Designing a minibinder for a Leifsonia DsrE family protein

This site on a DsrE family protein from Leifsonia poses a problem of mixed chemistry. Nonpolar leucines, isoleucines and prolines lie among polar and charged residues on its helices and loops, so a binder has to cover greasy surface while accommodating charges of both signs.

Target sequence: MNDVPGATSSSGVVVHLNDSDPAKHAAVLRNVSNLIDALEPETKIELVVHGPAISLLLPGSPHSETVRALQHRGLAVDACQNTLRGEHILPDRLIPDTVVVPSGIAHLVIRQREGWAYLHP

Starting minibinder, 66 residues: QSMRERRREELKRQLSRYQDRLTELFMELMRNKEESDDPAEAARLQAQMAEAKERIREIKGQLAAL

A model of the two together, with the target as the first chain:
């Protein structure tokens, strides 16, 4: 139970990833790790992956182990259904525990309207 | 009825194979983009992806017609 009305409105962070570059993937995952370390443990953090960034979540990604480790630390990973549909990628081919959202871009807007912090690193 | 069921299962298997092929090609295209950025290789991969997408569309149409 919170003593301050506004405290819960800042409880989440949505991180936007739309690039295929593995070096960018590494940097963003490091940013997520830093957020987990710096913020309150109950802070919700979502990584929203769409467009070319879906390569992060497919077999052959050099960062699969890192993503899985972050999920075990509480990271939610959201994949854009429109991207999956457009690329004909079956959802069961993604890293386990990936959440499929109807639209990555719309999800970013929804979270921001809910008061979540938005990062596009 | 039995023949239709066998045809449906065969088309589903073909669909899955082309979807997996397309995923593999997508990853190869991303690796080429980030490593060599070879335009001839990219063009070959994109052509193969287009062919796989067309085949998927055809198979989905055949499934819908059963």
């Amino acid at each position: 139970m919170n003593d301050v009305p506004g405290a819960t409105s800042s409880s989440g962070v949505v991180v936007h990833l739309n690039d295929s570059d593995p070096a960018k993937h590494a940097a963003v995952l490091r940013n997520v790790s830093n957020l987990i370390d710096a913020l309150e443990p109950e802070t919700k953090i979502e990584l929203v992956v769409h467009g070319p960034a879906i390569s992060l979540l497919l077999p052959g990604s050099p960062h699969s182990e890192t993503v899985r480790a972050l999920q075990h630390r509480g990271l939610a990973v959201d994949a854009c259904q429109n991207t999956l549909r457009g690329e004909h990628i079956l959802p069961d081919r993604l890293i386990p525990d990936t959440v499929v959202v109807p639209s990555g871009i719309a999800h970013l807007v929804i979270r921001q309207r809910e008061g979540w912090a938005y990062l596009h690193p | 009825q039995s023949m239709r069921e066998r045809r449906r299962e065969e088309l589903k298997r073909q669909l899955s194979r082309y979807q997996d092929r397309l995923t593999e090609l997508f990853m190869e295209l991303m690796r080429n983009k980030e490593e060599s950025d070879d335009p001839a290789e990219a063009a070959r991969l994109q052509a193969q992806m287009a062919e796989a997408k067309e085949r998927i569309r055809e198979i989905k149409g055949q499934l819908a017609a059963l």

All structures and binding changes come from computational modelling of the interface, and none is measured. Each step mutates the best design so far, initially the starting binder, and is compared with it. Residues belong to the binder unless assigned to the target.

1. True or false: the D20P, K53S variant is predicted to outperform the starting design. False, it underperforms, and no reliable bound structure emerges. The mutations remove D20's salt bridge to target R93 and shorten the side chain lying against target H88. Proline may also distort helix 1, so several causes are plausible.

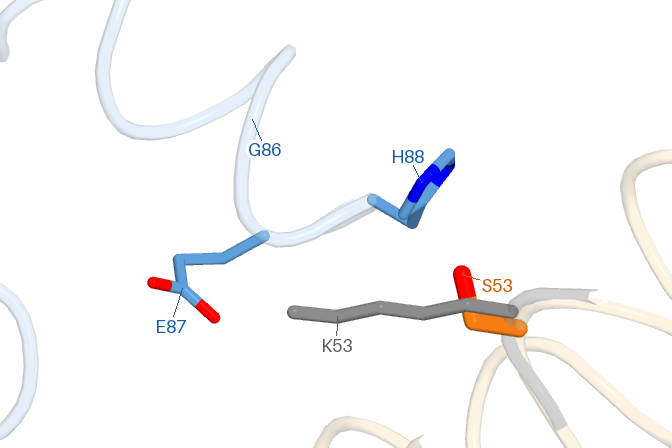
K53S overlaid on the earlier pose near target G86, E87 and H88, with the old side chain gray, the new one orange and target residues blue. Only one of the repeated predictions is pictured each time, with dashes for its possible hydrogen bonds; the text counts only contacts that most of the models share.

2. What would you expect D20H with I56V to do to binding? The prediction is that they weaken it. The variant's placement is uncertain, but mostly neutral histidine is probably a poor substitute for aspartate opposite target R93, and valine on helix 2 may not reach target H88 as isoleucine does.

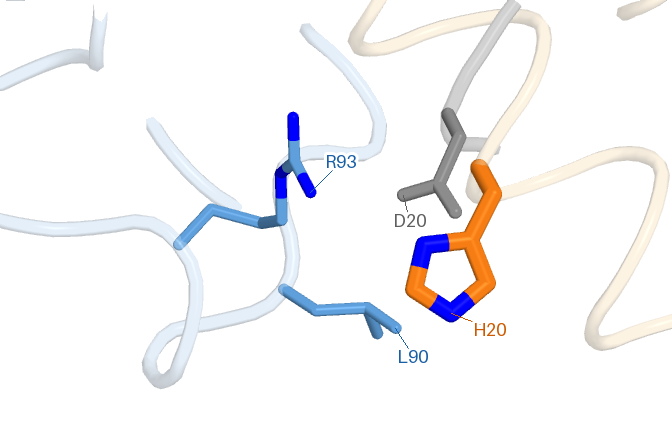
D20H with target L90 and R93.

3. Does the F26V, E34R variant bind more tightly than the best design so far? No, its predicted binding is looser, with no clear docking position. F26, on helix 1, spans target I54, S55, L58 and E87, a patch probably too broad for valine. That loss may outweigh any benefit of a positive charge near target D21.

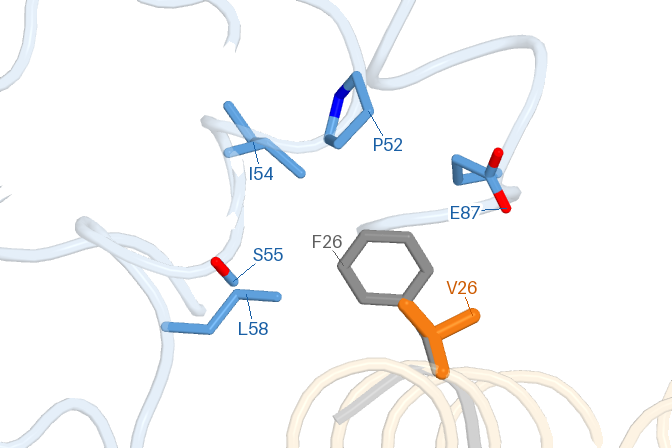
F26V overlaid on the earlier pose, with target P52, I54, S55, L58 and E87.

4. Do D20E and L22Y weaken or strengthen the binder's grip? They weaken the predicted grip, and the new contacts are unresolved. Glutamate keeps the charge that pairs with target R93, but its extra length may spoil the geometry. Tyrosine may be too bulky where L22 meets target H88.

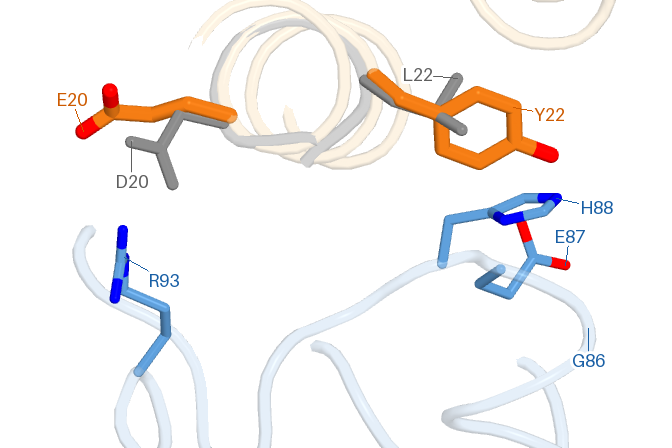
L22Y and D20E overlaid on the earlier pose, with target E87, H88 and R93.

5. True or false: S16E with L22Y improves computed binding. False, it worsens it, leaving no dependable pose. S16 only grazes target R93, and glutamate could in principle attract that arginine. Tyrosine at 22 is shared with the previous step, which suggests crowding at target H88 without proving it.

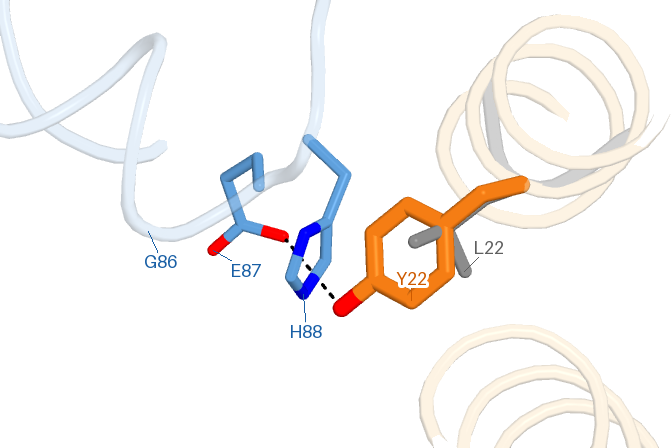
L22Y with target G86, E87 and H88.

6. What effect, if any, should L22F and E34L have? They are predicted to weaken binding, and the binder cannot be placed with confidence. Leucine removes an acid near target D21 and could suit nonpolar target P22, so suspicion falls more on the aromatic ring introduced beside target H88.

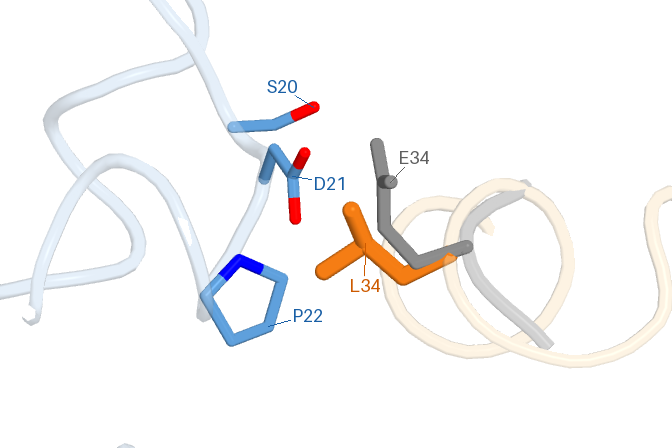
E34L overlaid on the earlier pose, with target S20, D21 and P22.

7. Does the D20Q, L22H variant hold the target more tightly? No, less tightly in the prediction, and its bound arrangement is unclear. Glutamine cannot reproduce the salt bridge to target R93, while histidine puts another ring where leucine touches target H88. Either could contribute.

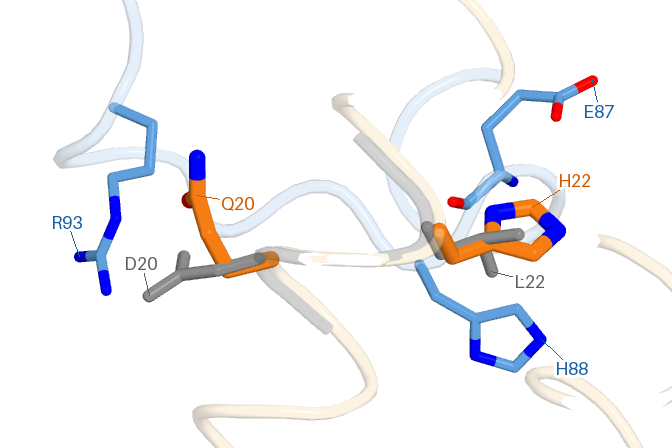
L22H and D20Q overlaid on the earlier pose, with target E87, H88 and R93.

8. Do L22A and E34A loosen or tighten the grip? They tighten the predicted grip greatly, and both are carried forward. A22 only brushes target E87 and H88, while A34 keeps the contact with target P22 without setting a negative charge beside target D21. Elsewhere, F26 reaches target P52, and K53 gains a salt bridge to target E87 and a hydrogen bond to the backbone of target G86. Less bulk and less repulsion plausibly let the helices settle closer, though neither mutation can be credited alone.

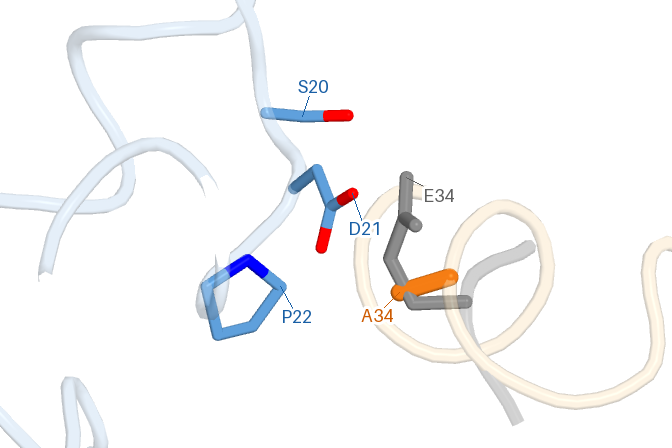
E34A with target S20, D21 and P22.

9. True or false: the A22K, K53L variant beats the best design so far. False, it is predicted to bind far more weakly, with no trustworthy pose. Leucine cannot make K53's polar links to target G86 and E87, and lysine returns a long side chain to a position that appears short of room.

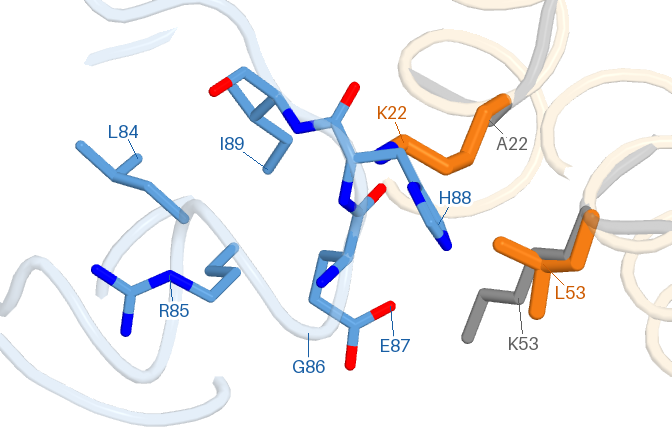
K53L and A22K overlaid on the earlier pose, with target residues L84 through I89.

10. What would you expect from Q19S with G61A? Modelled binding strengthens, and both mutations are kept. S19 rests against target L90 as glutamine did, and T23 gains a contact with target I89, although M30 loses one with target P52 and K53 loses its hydrogen bond to target G86. Position 61 has no lasting target contact before or after. Alanine may steady helix 2, or the smaller serine may ease the fit, but this step cannot separate the two.

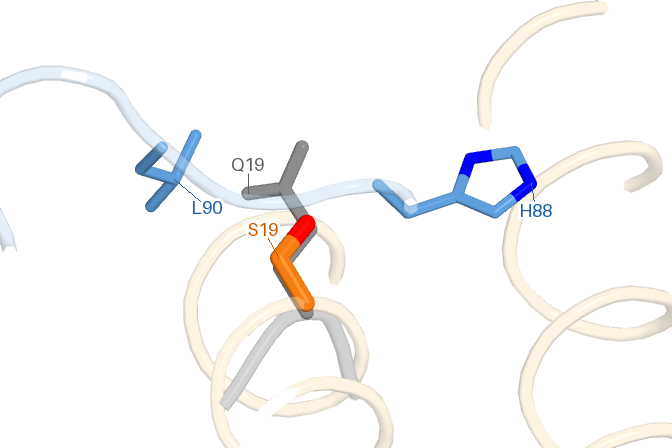
Q19S with target H88 and L90.

11. Does the T23W, M27L variant bind more tightly than the best design so far? No, it is computed to bind less tightly, and in a different pose. Beforehand, T23 touches target L58 and I89, and M27 covers target S55, L58 and G60. W23 instead lies against target Q81, L84, R85, I89, L90 and P91 and hydrogen bonds to the I89 backbone, while L27 merely skims target Q81 and R85. Tryptophan's broad contacts apparently do not repay the move away from target L58.

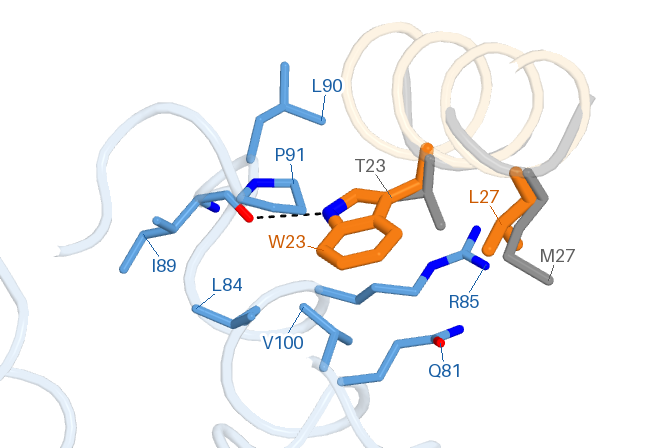
T23W and M27L, with the old binder overlaid on the new pose, near target Q81, L84, R85, I89, L90 and P91.

12. Do S16A and F26Y weaken or strengthen the hold on the target? They weaken the predicted hold sharply, and the binder shifts. A16 loses serine's hydrogen bond to target R93. Y26 leaves the patch around target I54 and L58 for target P91, T98 and V100, hydrogen bonding to the T98 backbone. The original patch may have no room or partner for a hydroxyl.

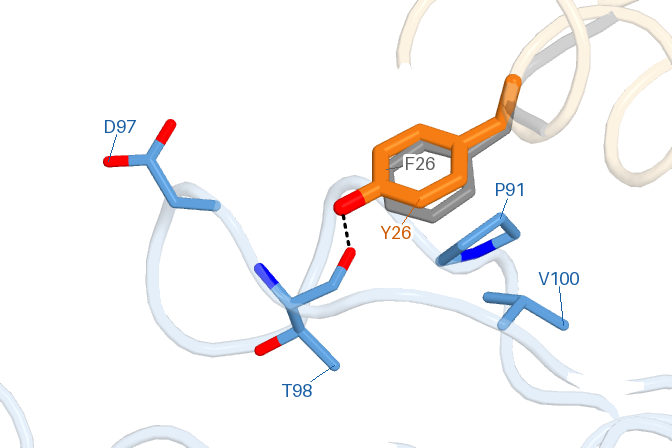
F26Y, with the old binder overlaid on the new pose, near target P91, D97, T98 and V100.

13. True or false: S19F with M27H gives stronger predicted binding. False, it is much weaker, and no convincing complex results. Phenylalanine may crowd target L90 where serine fits, and polar, rigid histidine probably cannot follow the surface of target S55, L58 and G60 as flexible methionine does.

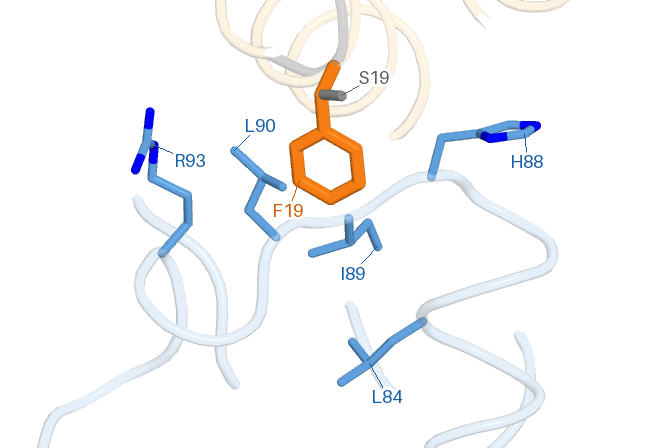
S19F overlaid on the earlier pose, with target H88, I89, L90 and R93.

14. What are S16F and K53H likely to do to binding? They weaken it greatly in the model. F16 trades the hydrogen bond to target R93 for nonpolar contact with target L90. H53 still touches target H88 but loses the salt bridge to target E87. Packing alone seems a poor replacement for these polar links.

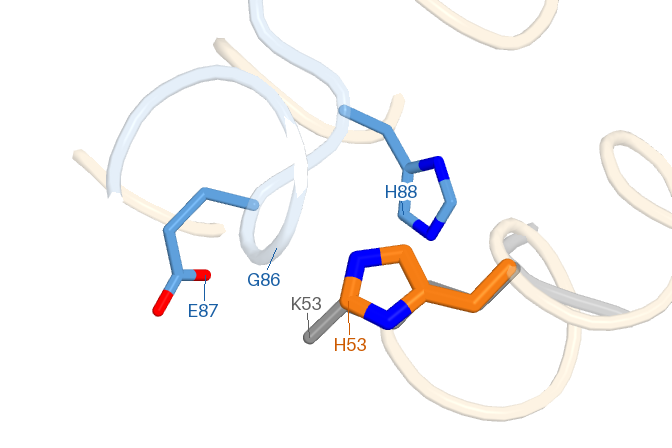
K53H with target G86, E87 and H88.

15. Is the A22Y, A34K variant a tighter binder? No, it is predicted to be far looser, and its contacts cannot be assigned. Tyrosine again adds bulk beside target E87 and H88. Lysine might attract target D21 or might fit poorly against target P22, and the pairing hides its own effect.

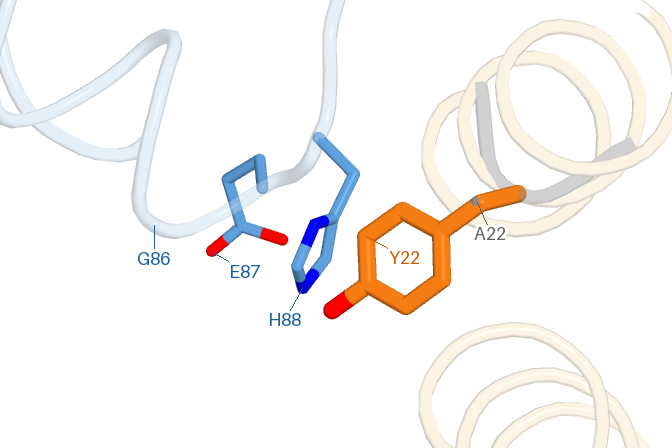
A22Y overlaid on the earlier pose, with target G86, E87 and H88.

16. Do M27L and M30F weaken or strengthen the grip? They weaken the computed grip severely, leaving the pose undefined. M27 lies across target S55, L58 and G60, and M30 against target S20 and S55. Unbranched methionines may mould to this surface better than branched leucine or a rigid ring.

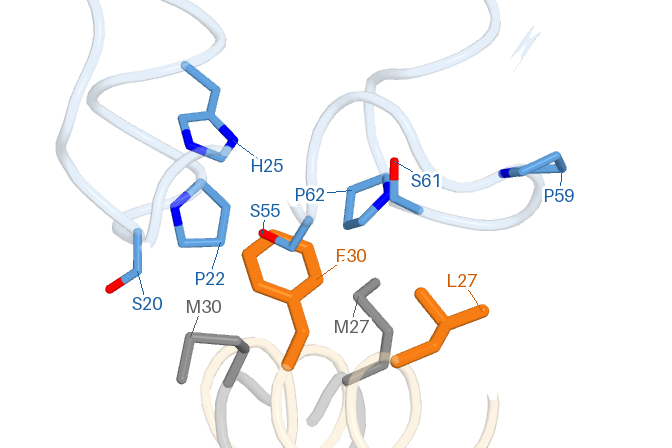
M30F and M27L with target S20, P22, H25, S55 and P59.

The best design overall comes from step 10. It carries Q19S, L22A, E34A and G61A, has a confidently modelled interface, and is predicted to bind far better than the start.

Final sequence: QSMRERRREELKRQLSRYSDRATELFMELMRNKAESDDPAEAARLQAQMAEAKERIREIKAQLAAL

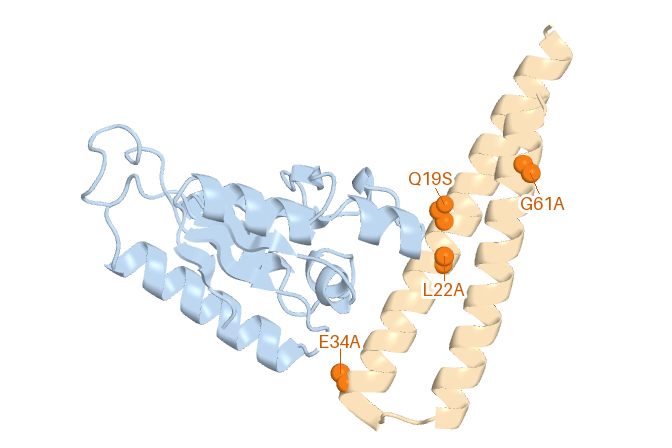
The final complex, with the target pale blue, the binder pale orange and side chains that differ from the start as orange spheres.

Because the mutations come in pairs, preferences at single positions are inferences. The predictions favor a largely nonpolar centre on helix 1: phenylalanine at 26 over target P52, I54, S55 and L58, compact threonine at 23 against target L58 and I89, and flexible methionines at 27 and 30 near target S55. Around it they favor complementary polar groups, with S16 and D20 meeting target R93 and K53 pairing with target E87, while K53 and I56 rest on target H88.

They also favor small side chains at 19, 22 and 34, facing target L90, H88 and P22 respectively. They disfavor rings or long chains at 22, added bulk at 19 or 23, an acid beside target D21, replacement of the central phenylalanine or methionines, and loss of either salt bridge.